# Single substitutions in a minibinder against a Marinimicrobia cohesin domain

The target is a cohesin domain-containing protein from a Marinimicrobia bacterium.

Target sequence: MDLEPPALFFHPQEIQTNLDSSFSVQLYGLKLKSTAAAHLDIRYDWGSVQIDSVVADTFFQSENNPIQIVIDEEGTLDIFIYLLPDTELDQNDGGTWSLATIYMHPVSTGESELLYGENTRLRDANNDSVVVKSFGSGYINVE

Starting binder sequence: MVNLKVLFARFEKLSLRSVESVYDRFEDLVIESKRESKIADEILEYLKDLVKEKRREARRRNGQ

Predicted complex (target, then binder):
């Protein structure tokens, strides 16, 4: 995994599961600058796996819970996360952080991918773009 | 799927400053998306109306 930072990717990158096993995947950021708003445009194979829930993670952790808007339209999962204006930004831009966790379940055997779609955008506290130079894909095999 | 009832209830409890911030940021991200979503549009309309309502309330509190 040789992603040029700042990067977004999936953790774990490869998932082996079966039809009776729900699983989760984390949306990981590598060396992201301070971020106050995000649109995570996640593409998945609706015929293979389906979304159960999404939870904002440590990158957006604060005493004031972030606003989370999750729109799932059969193969396109739009995750919007917003820190409230009074939220203290304590994001370590030198590290690796989980932005959110997606809980999923398989509905058909086979292989499929998780992708960051073209509408993925991050914004800082001034609503200026936060650079993401590379995106890593995820892989799911359902036996 | 988004639970609009829970989401809108959360919005109602926010301060004017917070609702304005959420509206502006969500609108910007939705506008930049090349994909249209009726759910996103419904959320934006709710936020827009809520901002107007909270602005009206704030003016009343200031004795205007």
């Amino acid at each position: 995994m040789d992603l040029e930072p700042p990067a977004l990717f999936f953790h774990p990158q490869e998932i082996q599961t079966n039809l009776d096993s729900s699983f989760s995947v984390q949306l990981y950021g590598l060396k992201l600058k301070s971020t106050a708003a995000a649109h995570l445009d996640i593409r998945y194979d609706w015929g293979s796996v389906q979304i159960d829930s999404v939870v904002a993670d440590t990158f957006f952790q604060s005493e004031n819970n972030p606003i989370q808007i999750v729109i799932d339209e059969e193969g396109t999962l739009d995750i919007f996360i917003y820190l409230l204006p009074d939220t203290e930004l304590d994001q370590n831009d030198g590290g690796t952080w989980s932005l959110a966790t997606i809980y999923m379940h398989p509905v058909s055997t086979g292989e499929s991918e998780l992708l960051y779609g073209e509408n993925t955008r991050l914004r800082d506290a001034n609503n200026d773009s936060v650079v993401v130079k590379s995106f890593g894909s995820g892989y799911i095999n359902v036996e | 799927m988004v639970n609009l009832k829970v989401l809108f209830a959360r919005f109602e409890k926010l301060s004017l400053r917070s609702v304005e911030s959420v509206y502006d940021r969500f609108e910007d991200l939705v506008i930049e998306s090349k994909r249209e979503s009726k759910i996103a549009d419904e959320i934006l309309e709710y936020l827009k109306d809520l901002v107007k309502e909270k602005r009206r309330e704030a003016r009343r509190r200031n004795g205007q």

All structures and outcomes described here are predicted by computation, and none has been measured in the laboratory.

## Round 1: leucine in place of Met1

Met1, in the binder's N-terminal loop, only grazes the target's Val70 and Asp72. The leucine variant scores level with the starting design and is not kept. Leu1 rests against the target's Ile51, Asp52 and Asp72, but contacts made by a probably mobile chain end seem to count for little.

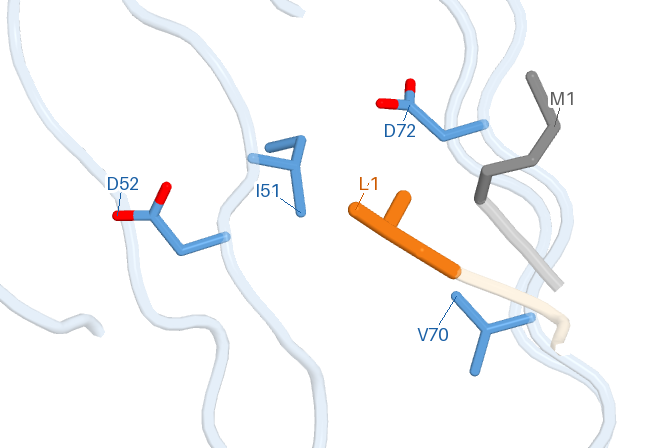
Leucine in place of Met1 near target Ile51, Asp52, Val70 and Asp72, with the old side chain gray, the new one orange and target residues blue. Throughout, dashed lines are the polar contacts of just the one model drawn; the description keeps to bonds found in a majority of the models.

## Round 2: serine in place of Asp28

In the binder's second helix, Asp28 forms a hydrogen bond with the target's Asn127. Predicted affinity is essentially unchanged with serine, so aspartate stays. Ser28 bonds to the target's Arg123 instead, while the binder's Arg25 shifts a backbone hydrogen bond from target Asp124 to Ala36. These exchanges may roughly cancel.

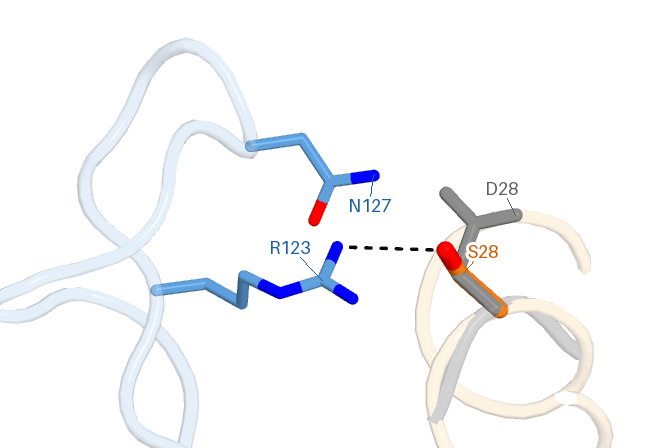
Serine in place of Asp28, with target Arg123 and Asn127.

## Round 3: leucine in place of Asp28

The same aspartate, partner of the target's Asn127, now gives way to a nonpolar side chain. This variant also ties with the starting design and is set aside. Leu28 lies against the target's Arg123, and binder Arg25 loses its bond to the backbone of target Asp124. The aspartate's hydrogen bond appears replaceable.

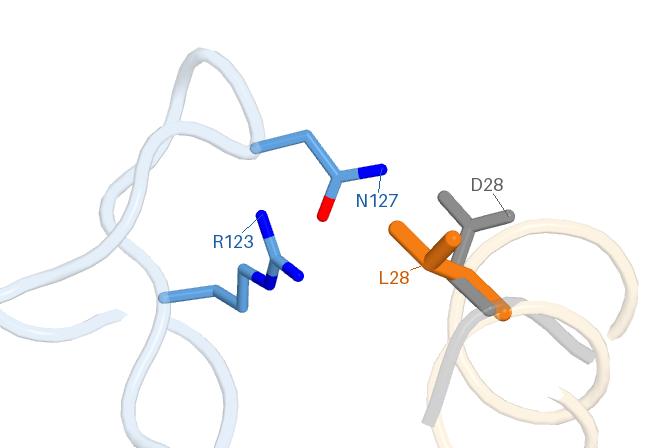
Leucine in place of Asp28, with target Arg123 and Asn127.

## Round 4: tyrosine in place of Phe11

Phe11, in the binder's first helix, lightly brushes the target's Ile67 and Ile69. With tyrosine, the design scores below the starting binder and is dropped. Tyr11 does contact Ile67, so the contacts alone do not explain the loss. Its hydroxyl may lack a partner in these nonpolar surroundings.

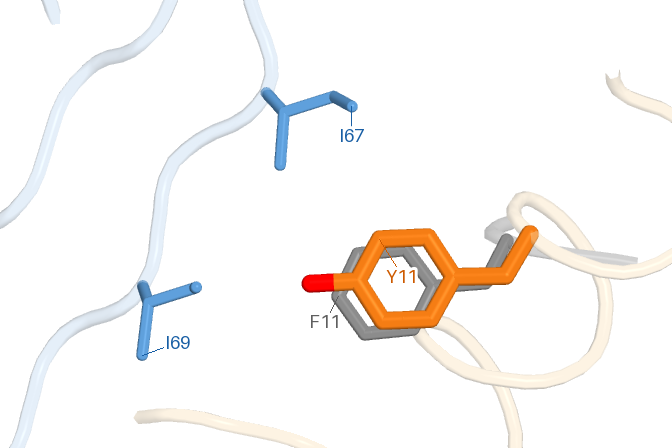
Tyrosine in place of Phe11, with target Ile67 and Ile69.

## Round 5: arginine in place of Val22

Val22 extends from the binder's second helix to touch the target's Ile67. Arginine makes predicted affinity far lower, and valine is retained. The variant cannot be placed reliably on the target, so its contacts are unknown. A long, charged side chain plausibly fits poorly in a compact hydrophobic site.

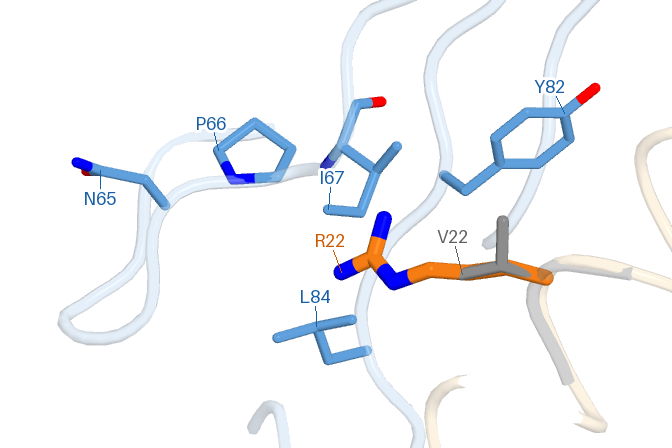
Arginine in place of Val22, overlaid on the earlier design's pose, with target Asn65, Pro66, Ile67, Tyr82 and Leu84.

## Round 6: leucine in place of Ile39

From the binder's third helix, Ile39 leans on the target's Ile71. The substitution leaves predicted affinity about where it was and is not adopted. Leu39 keeps the contact with Ile71, suggesting that either aliphatic shape serves at this size.

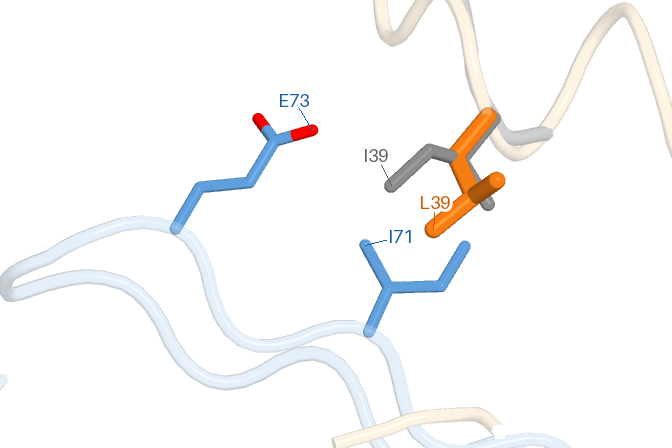
Leucine in place of Ile39, with target Ile71 and Glu73.

## Round 7: histidine in place of Arg25

Arg25, in the binder's second helix, lies along the target's Ala37, Tyr82 and Ala125 and hydrogen-bonds to the backbone of Asp124 and Ala125. The histidine variant scores above the starting binder and becomes the best design so far.

His25 keeps the contacts with Ala37 and Tyr82 and the bond to Asp124, and it adds a hydrogen bond to Tyr82 and a contact with target Asn127. A compact ring may satisfy this partly polar site with less loss of flexibility than arginine. Elsewhere, binder Val2 gains contact with target Ile69, and binder Ser37 loses its bond to target Glu73.

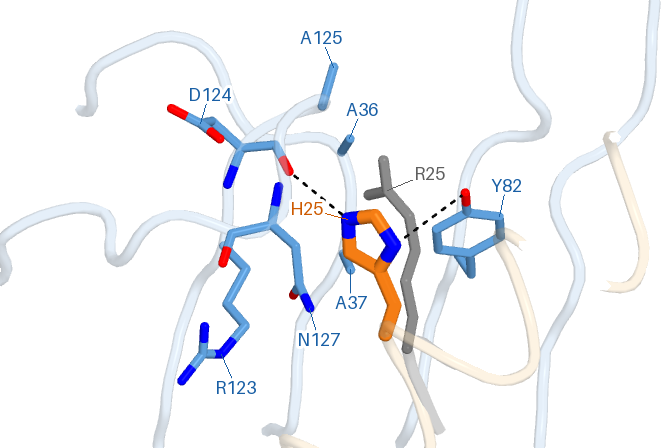
Histidine in place of Arg25, with target Ala36, Ala37, Tyr82, Arg123, Asp124, Ala125 and Asn127.

## Round 8: glutamate in place of Arg10

Arg10, in the binder's first helix, hydrogen-bonds to the backbone of the target's Asn65 and Pro66 and rests against Asn65 and Ile67. Predicted affinity is lower with glutamate, so arginine remains. Glu10 makes no lasting contact with the target, probably because it is shorter and cannot donate hydrogen bonds to backbone carbonyls.

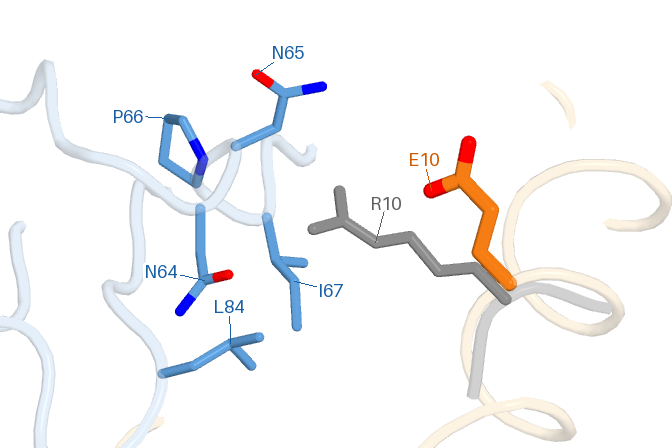
Glutamate in place of Arg10, with target Asn64, Asn65, Pro66, Ile67 and Leu84.

## Round 9: tryptophan in place of Phe26

Phe26, in the binder's second helix, covers the target's Ile69 and Phe80. The tryptophan variant scores below the best design so far and is discarded. Trp26 keeps both partners and reaches target Tyr82, while binder Ser33 loses contact with target Asn119. The larger ring may hold the helix in a less comfortable position.

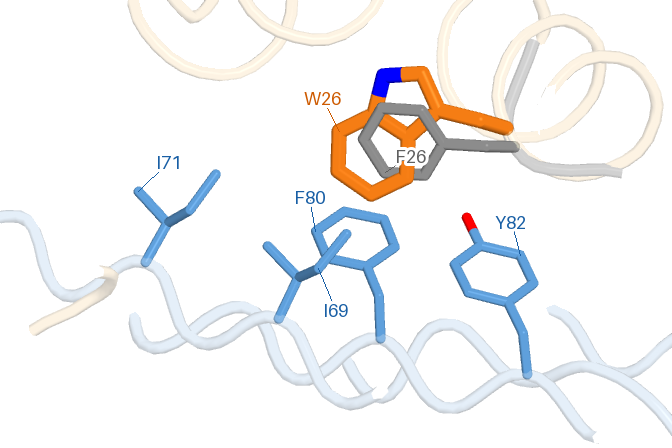
Tryptophan in place of Phe26, with target Ile69, Ile71, Phe80 and Tyr82.

## Round 10: arginine in place of Leu29

Leu29, further along the binder's second helix, sits among the target's His39, Phe80, Arg121 and Arg123. Arginine makes no clear difference to predicted affinity, and leucine stays.

Arg29 still lies against His39, Phe80 and Arg121, and it hydrogen-bonds to His39 and the backbone of target Asn119. Those gains may be offset by repulsion from the target's Arg121 and Arg123, and by the loss of binder Val2's backbone bond to target Val70.

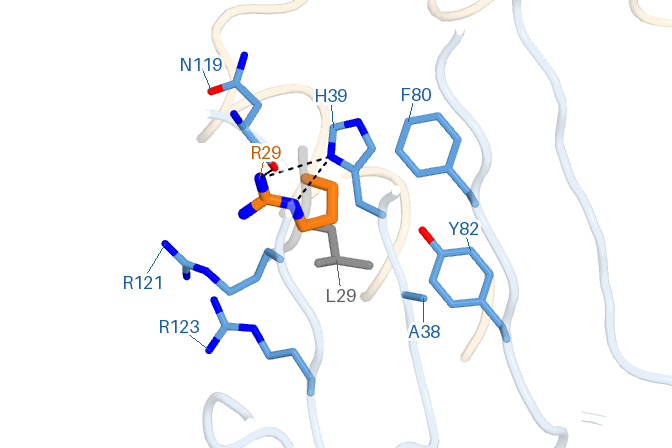
Arginine in place of Leu29, with target Ala38, His39, Phe80, Tyr82, Asn119, Arg121 and Arg123.

## Round 11: valine in place of Arg10

The binder arginine that bonds to the backbone of the target's Asn65 and Pro66 is here exchanged for a short, nonpolar residue. The result scores far below the best design so far and is dropped. Like glutamate, Val10 has no consistent contact with the target, which points to a need for arginine's reach and hydrogen-bond donors. Valine's weak preference for helices may add to the cost.

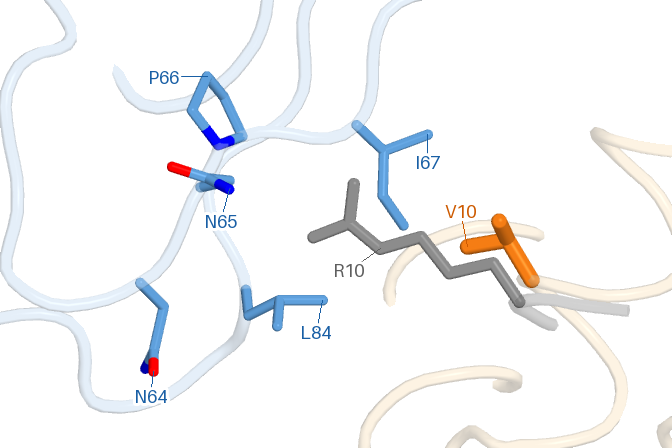
Valine in place of Arg10, with target Asn64, Asn65, Pro66, Ile67 and Leu84.

## Round 12: tryptophan in place of Val22

In the best design so far, Val22 touches the target's Ile67 and Tyr82. Tryptophan gives lower predicted affinity and is not carried forward. The binder docks differently, with Trp22 against target Ala37, Tyr82, Ala125, Asn126 and Asn127 and bonded to the Ala125 backbone. Together with the arginine result, this suggests that the original site has no room for a large side chain.

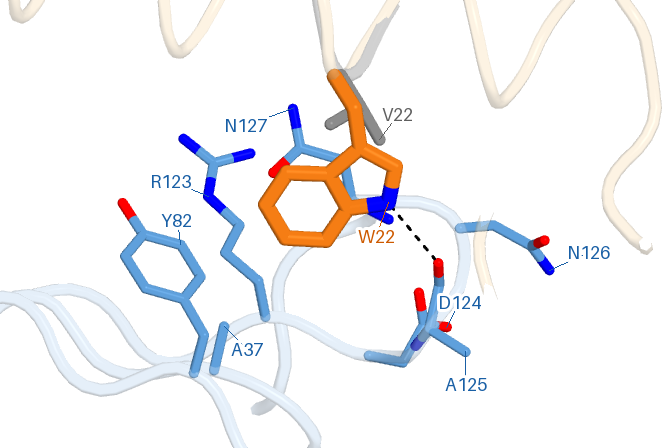
Tryptophan in place of Val22, with the old binder overlaid on the new pose and target Ala37, Tyr82 and Arg123 through Asn127 drawn.

## Round 13: tryptophan in place of Ile39

A bulky aromatic residue replaces the third-helix isoleucine that meets the target's Ile71. Predicted affinity is much lower, and isoleucine is kept. Trp39 still touches Ile71, and binder Val2 loses contact with target Ile69, which hardly explains so large a drop. Since leucine is tolerated, crowding is a plausible cause.

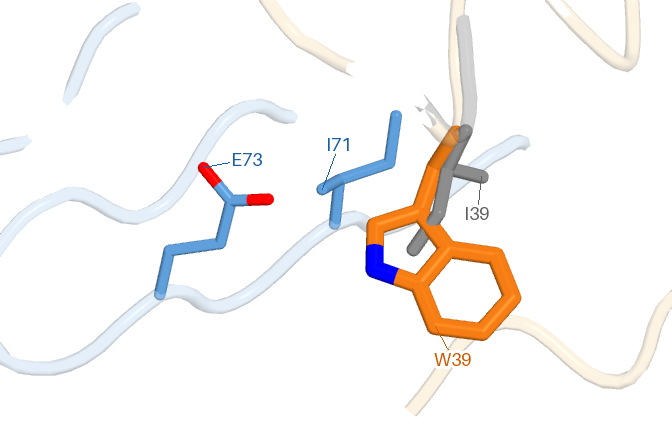
Tryptophan in place of Ile39, with target Ile71 and Glu73.

## Round 14: tyrosine in place of Phe26

This substitution adds a hydroxyl to the binder ring that contacts the target's Ile69 and Phe80. The variant scores on a par with the best design so far and is not adopted. Tyr26 keeps both contacts. It and binder Leu29 now touch target Tyr82, while binder Ser21 and Val22 lose their hold on that residue, apparently an even trade.

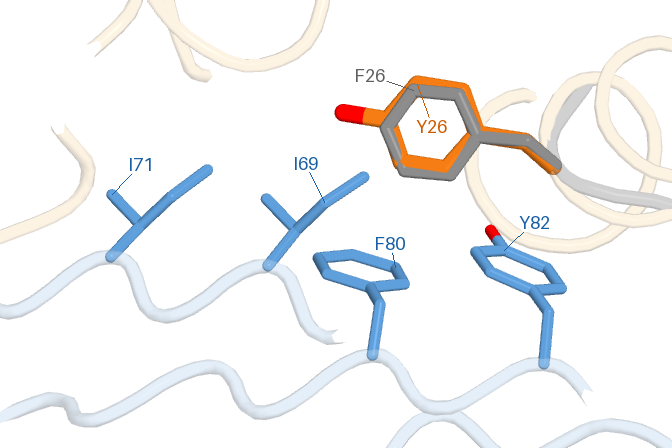
Tyrosine in place of Phe26, with target Ile69, Ile71, Phe80 and Tyr82.

## Round 15: tyrosine in place of Leu14

Leu14, in the loop between the binder's first and second helices, contacts the target's Leu84. Tyrosine lowers predicted affinity, so leucine remains. Tyr14 touches both Leu84 and target Ile67, and the contacts offer no clear reason for the decline. A rigid, polar-tipped ring may suit this aliphatic patch less well.

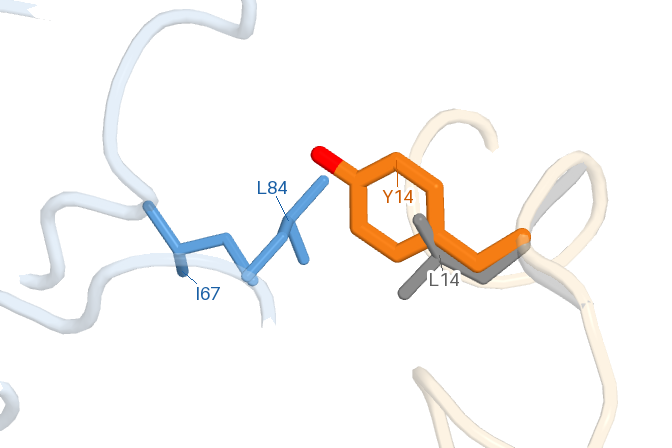
Tyrosine in place of Leu14, with target Ile67 and Leu84.

## Round 16: serine in place of Asp28

Asp28 still hydrogen-bonds to the target's Asn127, but the binder now carries His25 one helical turn away. This time serine scores above the best design so far, and the variant with His25 and Ser28 takes its place.

Ser28 preserves the bond to Asn127 and also rests against target Arg123. In round 2, beside Arg25, serine gave up that bond and brought no gain. The neighbor at position 25 therefore seems to determine whether serine helps.

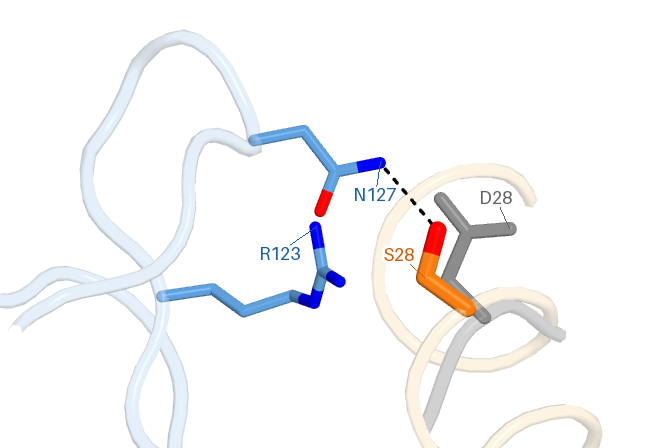
Serine in place of Asp28, with target Arg123 and Asn127.

## Round 17: valine in place of Ala40

Ala40, in the binder's third helix, makes only glancing contact with the target's Ile71. The valine variant scores far below the best design so far and is discarded. No dependable binding arrangement emerges for it. A branched side chain may crowd the interface or disturb the binder's own helices.

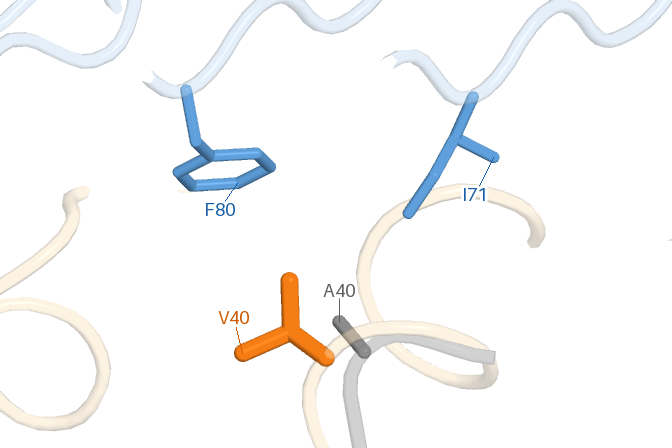
Valine in place of Ala40, overlaid on the earlier design's pose, with target Ile71 and Phe80.

## Round 18: histidine in place of Phe26

A smaller, polar ring replaces the phenylalanine lying over the target's Ile69 and Phe80. Predicted affinity is higher, and His26 joins His25 and Ser28 in the best design so far.

His26 leaves Ile69, stays against Phe80, and both touches and hydrogen-bonds to target Tyr82. Tryptophan and tyrosine also reached Tyr82 but formed no such bond, so the bond and the smaller ring are likely reasons for the gain. Binder Leu29 gains contact with Tyr82 and binder Arg17 with target Pro85. The design improves even though binder Ser21, Val22 and Glu32 lose their links to target Tyr82, Ile67 and Arg121, respectively, the last a salt bridge.

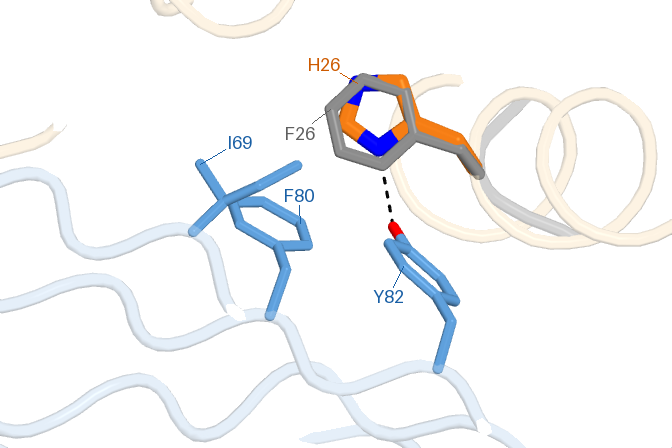
Histidine in place of Phe26, with target Ile69, Phe80 and Tyr82.

## Round 19: proline in place of Leu29

Leu29 now nestles among the target's Ala38, His39, Phe80, Tyr82, Arg121 and Arg123. With proline, predicted affinity is far lower, and leucine is retained. The model finds no convincing placement for this variant. Proline lacks the backbone NH that a helix needs and the reach shared by leucine and arginine, so it probably distorts the helix and leaves the site unfilled.

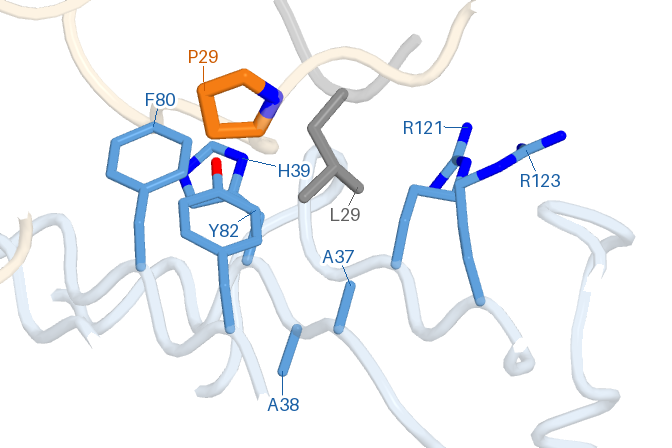
Proline in place of Leu29, overlaid on the earlier design's pose, with target Ala37, Ala38, His39, Phe80, Tyr82, Arg121 and Arg123.

## The final design

The best design overall is that of round 18, with histidine in place of Arg25 and Phe26 and serine in place of Asp28. It scores far above the starting binder, and its interface is predicted with confidence.

Final binder sequence: MVNLKVLFARFEKLSLRSVESVYDHHESLVIESKRESKIADEILEYLKDLVKEKRREARRRNGQ

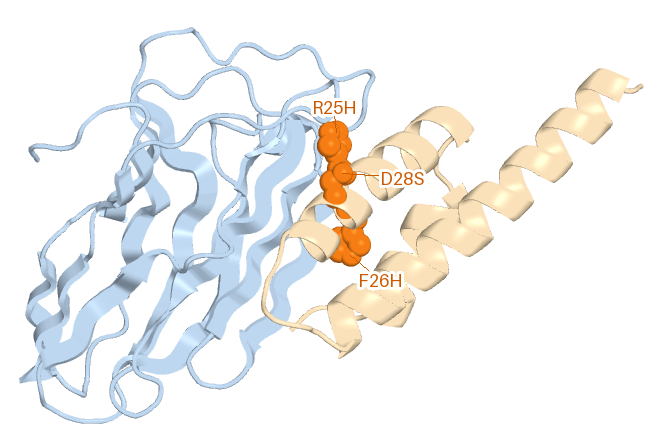
The whole final complex, with the target pale blue, the binder pale orange and the side chains that differ from the start as orange spheres.

## What the predictions favor against this target

The binder's second helix carries the center of the interface, around the target's Phe80 and Tyr82. The predictions favor compact rings that can hydrogen-bond at binder positions 25 and 26, and serine at 28, facing target Asn127, once His25 is present. Position 29 suits a side chain with reach, such as leucine, and position 22 a small hydrophobic one.

On one flank, they favor binder Arg10 for the backbone of target Asn65 and Pro66, with nonpolar Phe11 and Leu14 by target Ile67 and Leu84. On the other, target Ile71 suits isoleucine or leucine at binder position 39 and alanine at 40. Binder Val2's backbone bond to target Val70 and binder Arg35's salt bridges to target Asp41 and Asp78 persist in the final model, though neither position was varied.

The predictions disfavor added bulk at binder positions 22, 39 and 40, tryptophan at 26, tyrosine at 11 or 14, removal of Arg10, and proline at 29. Larger side chains often touch more of this target without raising predicted affinity, whereas every retained substitution makes a side chain smaller while keeping or adding a hydrogen bond.